# An antibody Fv against a phosphopantetheine-binding protein

The starting design was an antibody Fv set against a phosphopantetheine-binding protein from Actinomycetes.

Target sequence: MNAPPSTSEDRQLTVDALRRAVPGLVPEDLDDLADADPLRERLELDSLDFLAFAETLAATARVRIDETDYPDLATLGSCVAFLHRRRASTP

Starting design: VH: EVQLVQSGAEVKKPGSSVKVSCKASGYGYTIKGIHWVRQAPGQSLEWIGYISSRFNMIDYNQKFKNRATLTVDNPTNTAYMELSSLRSEDTAFYYCVNVKNKKAYWGQGTLVTVSS VL: DIQLTQSPSTLSASVGDRVTITCRASESISRGSKNLLTWFQQKPGKAPKLLMYAASTLQSGVPSRFSGSGSGTEFTLTISSLQPDDFATYYCQQYYQLPYSFGQGTKVEVK

Computed backbone of the complex, before any changes:
């Protein structure tokens, strides 16, 4: 049975992209992320870390991400909402 | 306070398998993720892998990828590490480790002895 | 894979001594200003105890006589005035990339 993309899947893609793109993110800090937690502050990501994350997310989720999209990637929750919009409109 | 209780010592023959359990307890605690680490007697530590039930994260040290299997049973709050095709070099203390609030909680260790 | 080499392997010291242990990584384990190294203390028959993370951030409850420094590929653990409780084996561990790896250990023993 093929279900449409879910927020659980979008959350998994976001966490997977963080893990792949940013050296030294311990899995415990990722497991404890709340949807409203600001990613850059909570995970102490510098600008290069964030760029690597965005590029990895675009590749693994198969969506386009431009710099104008970066404000939508501030929290885990906003990343999920962003992916839901972009993946739902790109079958 | 998190308390991790592991299964008892095992004596195994080469070529067999062992499955070590790690049960977590503590008021309101549910295992989200567990590291597995081993230490041969008199030797350093070696990371085996990590499993998380929340984000379906399963990471293996490549050294063990084809021989180790990590699982978590959420209803019993118990993690498992199974190691197959045992060799004498696998003789070690095996530890489960949970990290919470920047603190590491270690199980008591399980000695697995592999001898012919 | 990142290899960690500690020196010395064994160190004999007396109570009150300043003790320094070095950990060298085969490649950089720094991400920007963050140094992704943990120090552990282990006594015989016991599981390791986390002393500090991020190379220099002390775990709560760890005495201030313990300190850490370093960046890139070279790190040190220092005990400013050795106490009887400090005779143990010390391990460094990197969490920069998988697989996580440990140094071979440094045993600090009574002189």
């Amino acid at each position: 049975m093929n279900a449409p993309p879910s927020t659980s899947e979008d959350r998994q893609l976001t966490v997977d992209a963080l893990r792949r793109a940013v050296p030294g993110l311990v899995p415990e800090d990722l497991d404890d992320l709340a949807d409203a937690d600001p990613l850059r502050e909570r995970l102490e990501l510098d600008s290069l870390d964030f760029l690597a994350f965005a590029e990895t997310l675009a590749a693994t989720a198969r969506v386009r991400i431009d710099e104008t999209d970066y404000p939508d990637l501030a929290t885990l929750g906003s990343c999920v909402a962003f992916l839901h919009r972009r993946r739902a409109s790109t079958p | 306070e998190v308390q991790l209780v592991q299964s008892g010592a095992e004596v195994k023959k080469p070529g067999s398998s062992v499955k070590v359990s790690c049960k977590a307890s503590g008021y309101g605690y549910t295992i989200k993720g567990i590291h597995w680490v081993r230490q041969a007697p008199g030797q350093s530590l070696e990371w085996i892998g990590y499993i998380s039930s929340r984000f379906n994260m399963i990471d293996y040290n490549q050294k063990f990828k084809n021989r180790a299997t990590l699982t978590v049973d959420n209803p019993t709050n118990t993690a498992y590490m199974e190691l197959s095709s045992l060799r004498s070099e696998d003789t070690a203390f095996y530890y489960c480790v949970n990290v919470k609030n920047k603190k590491a909680y270690w199980g008591q260790g399980t000695l697995v002895t592999v001898s012919s | 894979d990142i290899q960690l080499t500690q020196s010395p392997s064994t160190l004999s010291a007396s109570v009150g001594d300043r003790v320094t242990i070095t950990c060298r990584a085969s490649e950089s384990i720094s991400r920007g200003s963050k140094n992704l190294l943990t120090w552990f203390q282990q006594k015989p028959g016991k599981a390791p105890k986390l002393l500090m993370y991020a190379a220099s951030t002390l775990q709560s409850g760890v005495p201030s006589r313990f300190s850490g420094s370093g960046s890139g590929t070279e790190f040190t653990l220092t005990i400013s005035s050795l106490q009887p409780d400090d005779f143990a084996t010390y391990y460094c561990q990197q969490y920069y990339q998988l697989p996580y790896s440990f140094g071979q250990g440094t045993k600090v023993e009574v002189k």

Binder residues are marked HC (heavy chain) or LC (light chain), and unmarked residues belong to the target. Numbering is sequential along each chain and follows no antibody scheme. Every structure and outcome here was computed, and none was measured in an assay.

The Fv straddled a largely acidic surface. In CDR-H2, HC Tyr50 and HC Ser52 hydrogen-bonded to Asp31, HC Phe55 lay against Arg11, Val15 and Leu30, and HC Asp59 paired with Arg19. HC His35 and HC Val99 met Glu28, while HC Lys32 and HC Lys102 paired with Asp32 and Asp29, respectively. The light chain covered the loop from Val22 to Val26 and reached Glu44 and Asp49.

## The acidic patches at Asp31 and Asp49

With HC R54M and LC Y100Q in place, predicted binding was far weaker than for the starting design. HC Arg54 had hydrogen-bonded to the backbone of Asp31 and Leu33, which a methionine side chain cannot do, and LC Tyr100 had grazed Leu25, Val26 and Pro27. The variant could not be placed reliably on the target, so neither its contacts nor each replacement's share of the loss could be read.

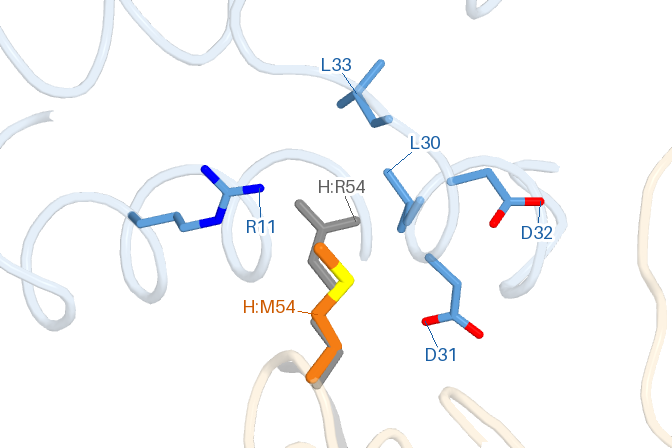
HC R54M is shown near Asp31 and Leu33, with the old side chain gray, the new one orange and target residues blue. Each close-up shows one of several predicted models, with close polar atoms joined by dashes; only those that persist from model to model count as bonds in the text.

Incorporating LC G32R and LC Y95K boosted predicted affinity, and this variant became the best design so far. In CDR-L1, LC Gly32 had made no lasting contact, whereas LC Arg32 formed salt bridges with Asp46 and Asp49. In CDR-L3, LC Lys95 kept the tyrosine's contact with Val26, gave up Gly24 and paired with Glu28. Both replacements brought positive charge to carboxylates, a plausible source of the gain, although their contributions could not be separated.

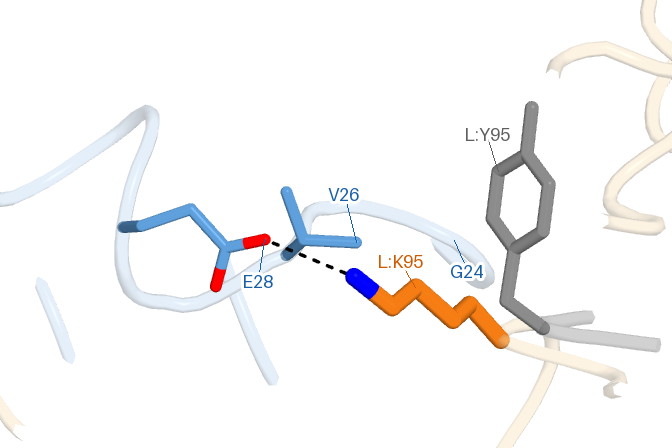
LC Y95K is shown with Gly24, Val26 and Glu28.

HC R54N with LC R32L amounted to a predicted downgrade from that design. HC Arg54, despite lying near the positive Arg11, had bonded to the backbone of Asp31 and Leu33 and paired with Asp35; the shorter asparagine only brushed Asp31. LC Leu32 still touched Asp46 but could form no salt bridges. Losing either arginine's reach and charge could have caused the drop.

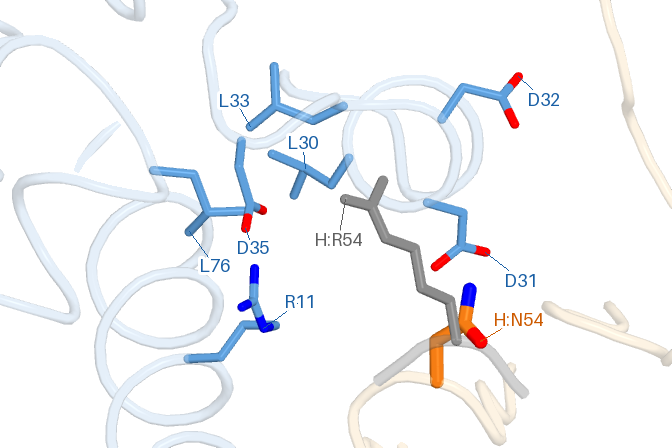
HC R54N is shown with Arg11, Asp31, Leu33 and Asp35.

## CDR-H2 and the neighbouring CDR3 loops

When HC D59R went into the binder, predicted affinity fell sharply. HC Asp59 had formed a salt bridge with Arg19, and the arginine paired with Asp16 instead. That new pair evidently did not compensate, perhaps because a positive side chain now stood where Arg19 had found a negative partner. Even an acidic target has spots that call for an acid.

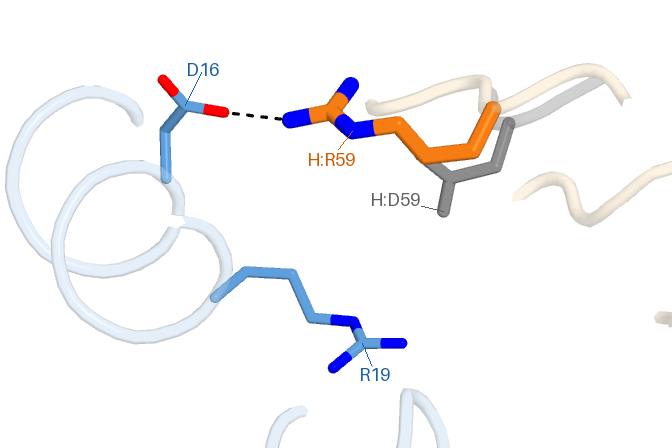
HC D59R is shown with Asp16 and Arg19.

Compared with the best design so far, the HC F55I variant ranked lower for predicted binding. HC Phe55 had spanned Arg11, Val15, Leu30, Asp31 and Leu76, with a backbone hydrogen bond to Gln12. Isoleucine retained only Val15, Leu30 and Asp31. Hydrophobicity alone seemed insufficient where a broad, flat ring could cover the whole patch.

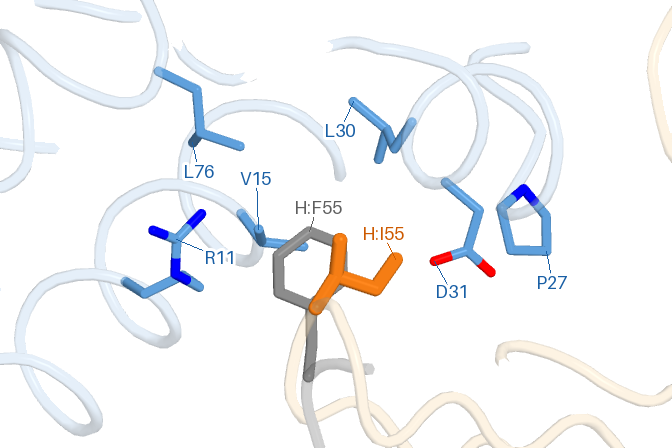
HC F55I is shown with Arg11, Val15, Leu30, Asp31 and Leu76.

With HC A104I and LC K95Y in place, binding was predicted to be weaker than for the best design so far. Neither alanine nor isoleucine at HC position 104 engaged the target. The restored LC Tyr95 lost the salt bridge to Glu28 and only skimmed Gly24 and Val26, while LC Leu36 let go of Gly24. These losses may explain the result, though an indirect effect of the isoleucine remained possible.

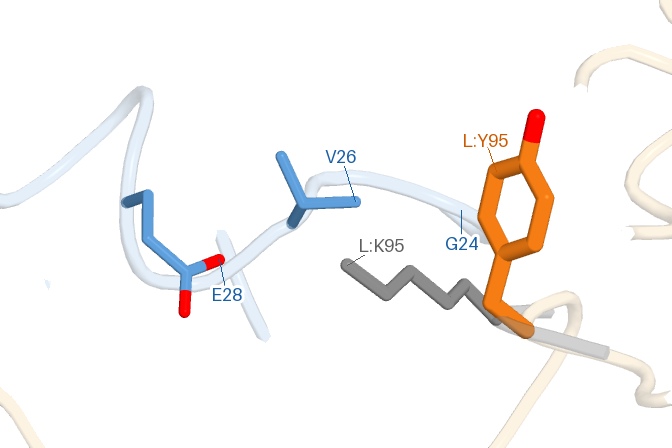
LC K95Y is shown with Gly24, Val26 and Glu28.

Incorporating HC F55T and HC D59E reduced predicted affinity. HC Thr55 hydrogen-bonded to Asp31 but abandoned the rest of the phenylalanine's patch. HC Glu59 preserved the salt bridge with Arg19, yet its longer side chain brought negative charge near Asp16. Lost packing and added repulsion were both plausible costs.

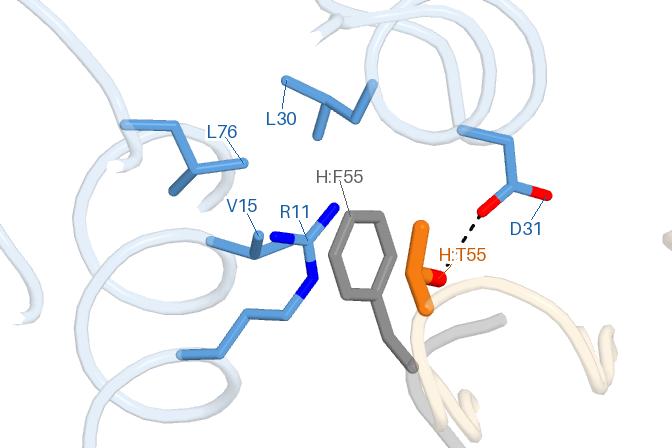
HC F55T is shown with Val15, Leu30, Asp31 and Leu76.

The pair HC Y50L and HC V99L was a large predicted downgrade. HC Leu50 still rested against Pro27 but lacked the hydroxyl that had bonded to Asp31. In CDR-H3, HC Leu99 made only glancing contact with Glu28, where valine had fitted closely. Across the interface, LC Arg32 also lost its salt bridge to Asp49, suggesting that the disturbance spread.

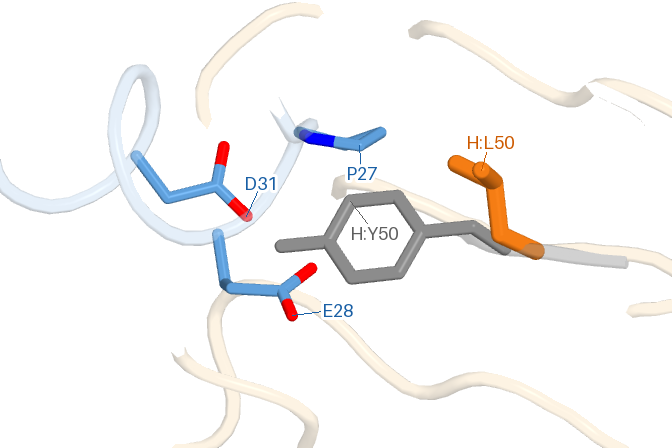
HC Y50L is shown with Pro27, Glu28 and Asp31.

When HC N56G and LC K95Y were introduced together, modelled affinity fell. HC Asn56 had made a backbone hydrogen bond to Gln12, which the more flexible glycine scarcely reached. LC Tyr95 touched Val26 but again gave up the lysine's pairing with Glu28. As before, an accompanying replacement kept the tyrosine's own effect uncertain.

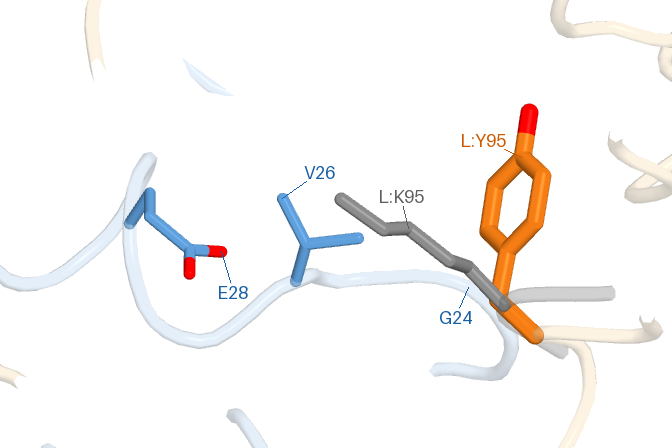
LC K95Y is shown beside Gly24, Val26 and Glu28.

Against the best design so far, the variant with HC V99K and LC Y100L ranked lower for predicted binding. HC Lys99 kept valine's contact with Glu28 and added a salt bridge. However, LC Leu100 lost the tyrosine's contact with Pro27, and LC Arg31 and LC Tyr96 lost hydrogen bonds to the backbone of Pro23 and Gly24, respectively. A new charge pair did not guarantee a better interface.

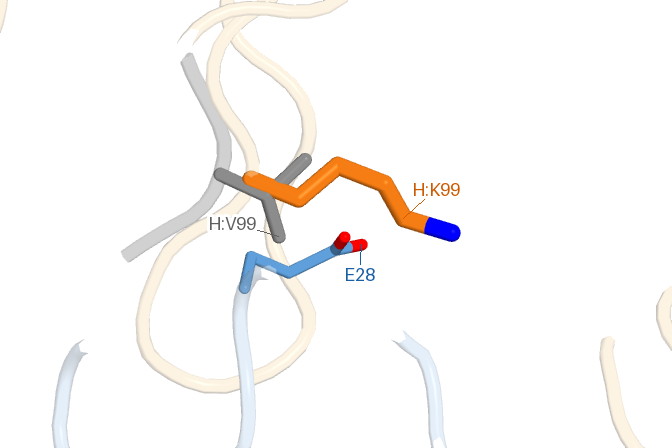
HC V99K is shown with Glu28.

## The surface from Pro23 to Asp31

With LC R31Y in place, predicted binding was stronger, and this variant became the best design so far. LC Arg31 had touched Val22 and Pro23, bonded to the Pro23 backbone and paired with Asp49. Tyrosine lay against both Pro23 and Asp49 and hydrogen-bonded to the latter. Its ring probably suited the proline surface, while neighbouring LC Arg32 could still supply positive charge.

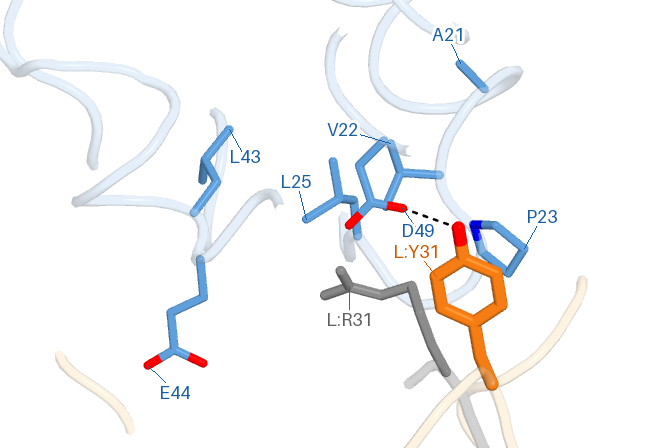
LC R31Y is shown with Val22, Pro23 and Asp49.

Incorporating HC S52K and HC K102N greatly reduced predicted affinity. HC Lys52 turned serine's hydrogen bond with Asp31 into a salt bridge, but HC Arg54 lost its bond to the Asp31 backbone and HC Phe55 lost Val15, hinting at crowding. Meanwhile, HC Asn102 gave up the lysine's salt bridge with Asp29 and found no substitute. Either replacement could have been costly.

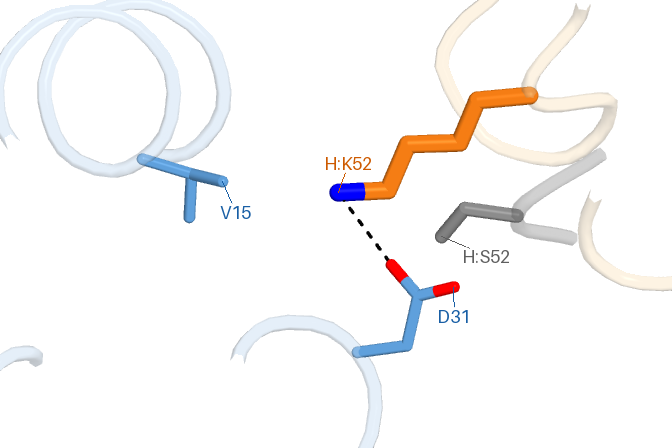
HC S52K is shown with Val15 and Asp31.

LC Y100R proved a large downgrade to predicted binding. LC Tyr100 had rested against Pro27, whereas arginine only grazed Val26 and Pro27. HC Asn101 and HC Lys102 also lost their bonds to Asp32 and Asp29, respectively, although HC Lys32 regained a salt bridge with Asp32. The ring may have supported the neighbouring loops as well as covering a nonpolar spot poorly suited to charge.

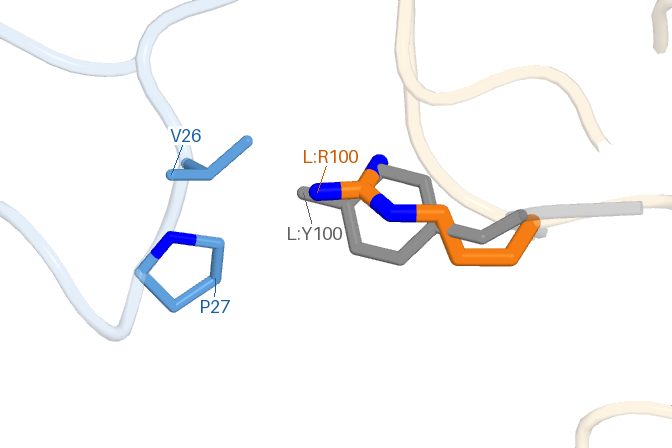
LC Y100R is shown with Val26 and Pro27.

When HC G28T and LC Y31R went in, predicted affinity fell. HC position 28, in CDR-H1, stayed clear of the target with either residue. LC Arg31 recovered its bonds to Asp49 and the Pro23 backbone but lost the ring's packing against both residues. This agreed with the earlier preference for tyrosine, though the threonine could also have contributed.

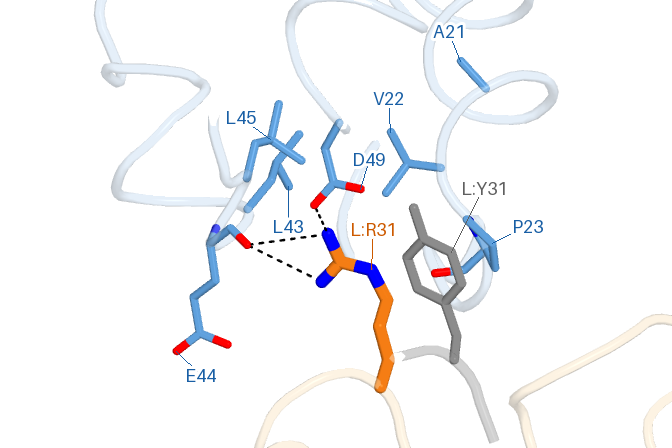
LC Y31R is shown with Val22, Pro23 and Asp49.

Set against the best design so far, the variant with LC K95Y and LC L98F ranked higher for predicted binding and took its place. LC Leu98 had only brushed Arg19, but phenylalanine settled against Pro27. LC Tyr95 traded Val26 and the Glu28 salt bridge for contact with Gly24, while HC Val99 gained Val26 and a backbone hydrogen bond to Glu28. Since LC K95Y had appeared in weaker variants, the phenylalanine was a tempting explanation, but the replacements may have worked together.

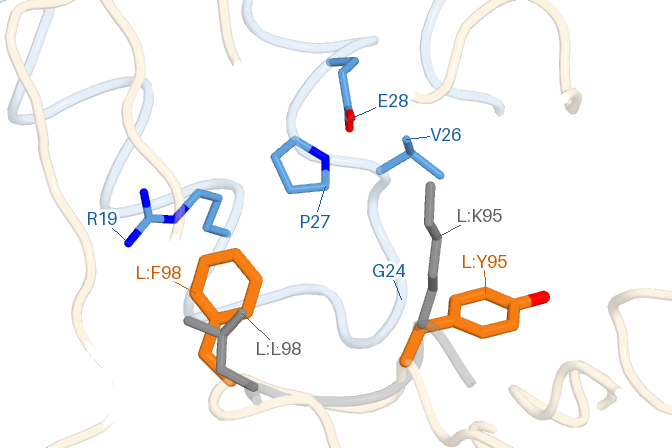
LC K95Y and LC L98F are shown with Arg19, Gly24, Val26, Pro27 and Glu28.

With LC F98Y in place, predicted binding was about the same, and phenylalanine was retained. The tyrosine leaned on Arg19 instead of Pro27, and LC Tyr96 lost its backbone bond with Gly24. The position appeared to accept either aromatic ring, even with a different partner.

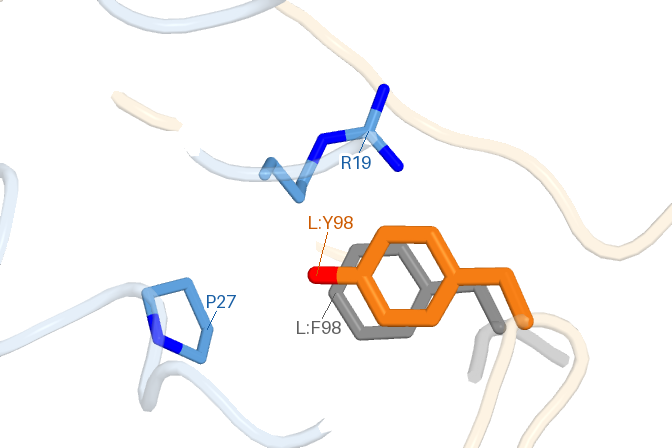
LC F98Y is shown with Arg19 and Pro27.

Incorporating LC F98R reduced predicted affinity. The arginine also left Pro27 for Arg19, but it brought a positive charge with it. Because the neutral tyrosine had made a similar shift without penalty, repulsion and loss of the ring were the likely causes.

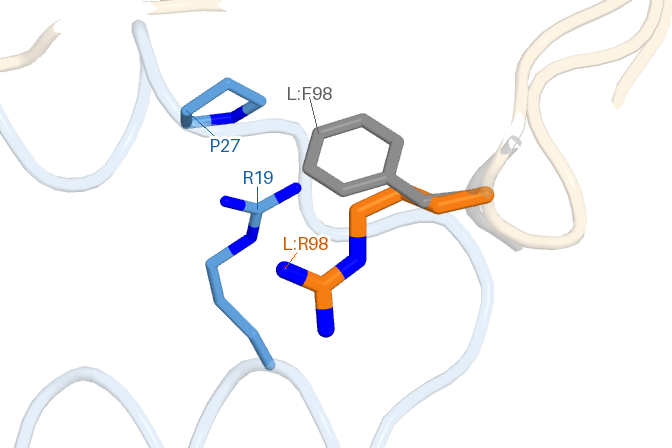
LC F98R is shown with Arg19 and Pro27.

## The patch around Val15 and Leu30

HC F55L was a large predicted downgrade. Like isoleucine, leucine kept Val15, Leu30 and Asp31 but lost Arg11, Leu76 and the backbone bond to Gln12, again suggesting that the ring's breadth mattered. Its penalty was larger than isoleucine's, but it arose in a different background, and the contacts did not clearly explain the difference.

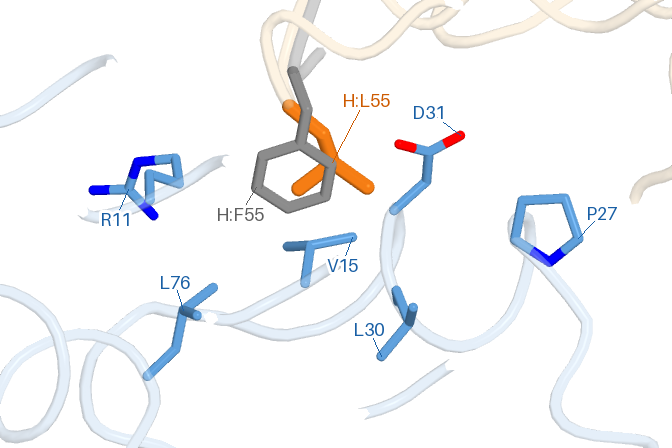
HC F55L is shown with Arg11, Val15, Leu30, Asp31 and Leu76.

## The whole interface

The best design overall carried LC R31Y, LC G32R and LC L98F, with LC position 95 back at its original tyrosine and the heavy chain unchanged. Its interface was modelled with confidence, and it was predicted to bind far better than the start.

Final design: VH: EVQLVQSGAEVKKPGSSVKVSCKASGYGYTIKGIHWVRQAPGQSLEWIGYISSRFNMIDYNQKFKNRATLTVDNPTNTAYMELSSLRSEDTAFYYCVNVKNKKAYWGQGTLVTVSS VL: DIQLTQSPSTLSASVGDRVTITCRASESISYRSKNLLTWFQQKPGKAPKLLMYAASTLQSGVPSRFSGSGSGTEFTLTISSLQPDDFATYYCQQYYQFPYSFGQGTKVEVK

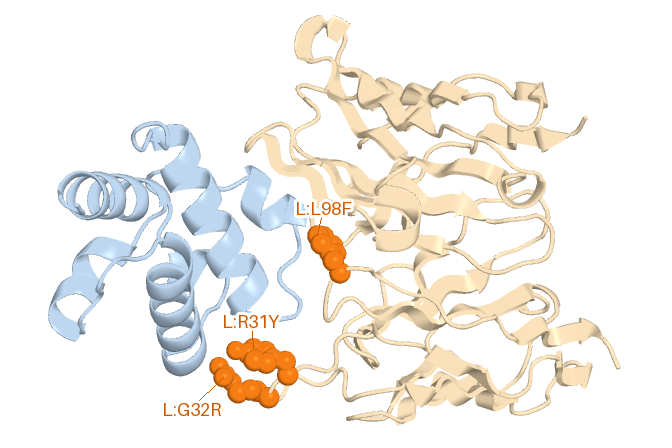
The final complex is shown with the target pale blue, the binder pale orange and the side chains that differ from the start as orange spheres.

The predictions favored aromatic rings over the target's exposed nonpolar surfaces: HC Phe55 across Val15, Leu30 and Leu76, LC Tyr31 against Pro23, and phenylalanine or tyrosine at LC position 98 near Pro27 and Arg19. They also favored keeping LC Tyr100, although it was not among the final design's firm contacts.

Around these rings, they favored HC Asp59 opposite Arg19. With less certainty, because these positions changed only in pairs, they also favored LC Arg32 facing Asp46 and Asp49, HC Arg54 reaching Asp35 and the nearby backbone, HC Tyr50 and HC Ser52 donating hydrogen bonds to Asp31, and a compact HC Val99 beside Glu28.

They disfavored smaller aliphatic side chains at HC position 55, positive charge near Arg19, and arginine at LC position 100. Above all, they did not reward salt bridges gained at the expense of close packing.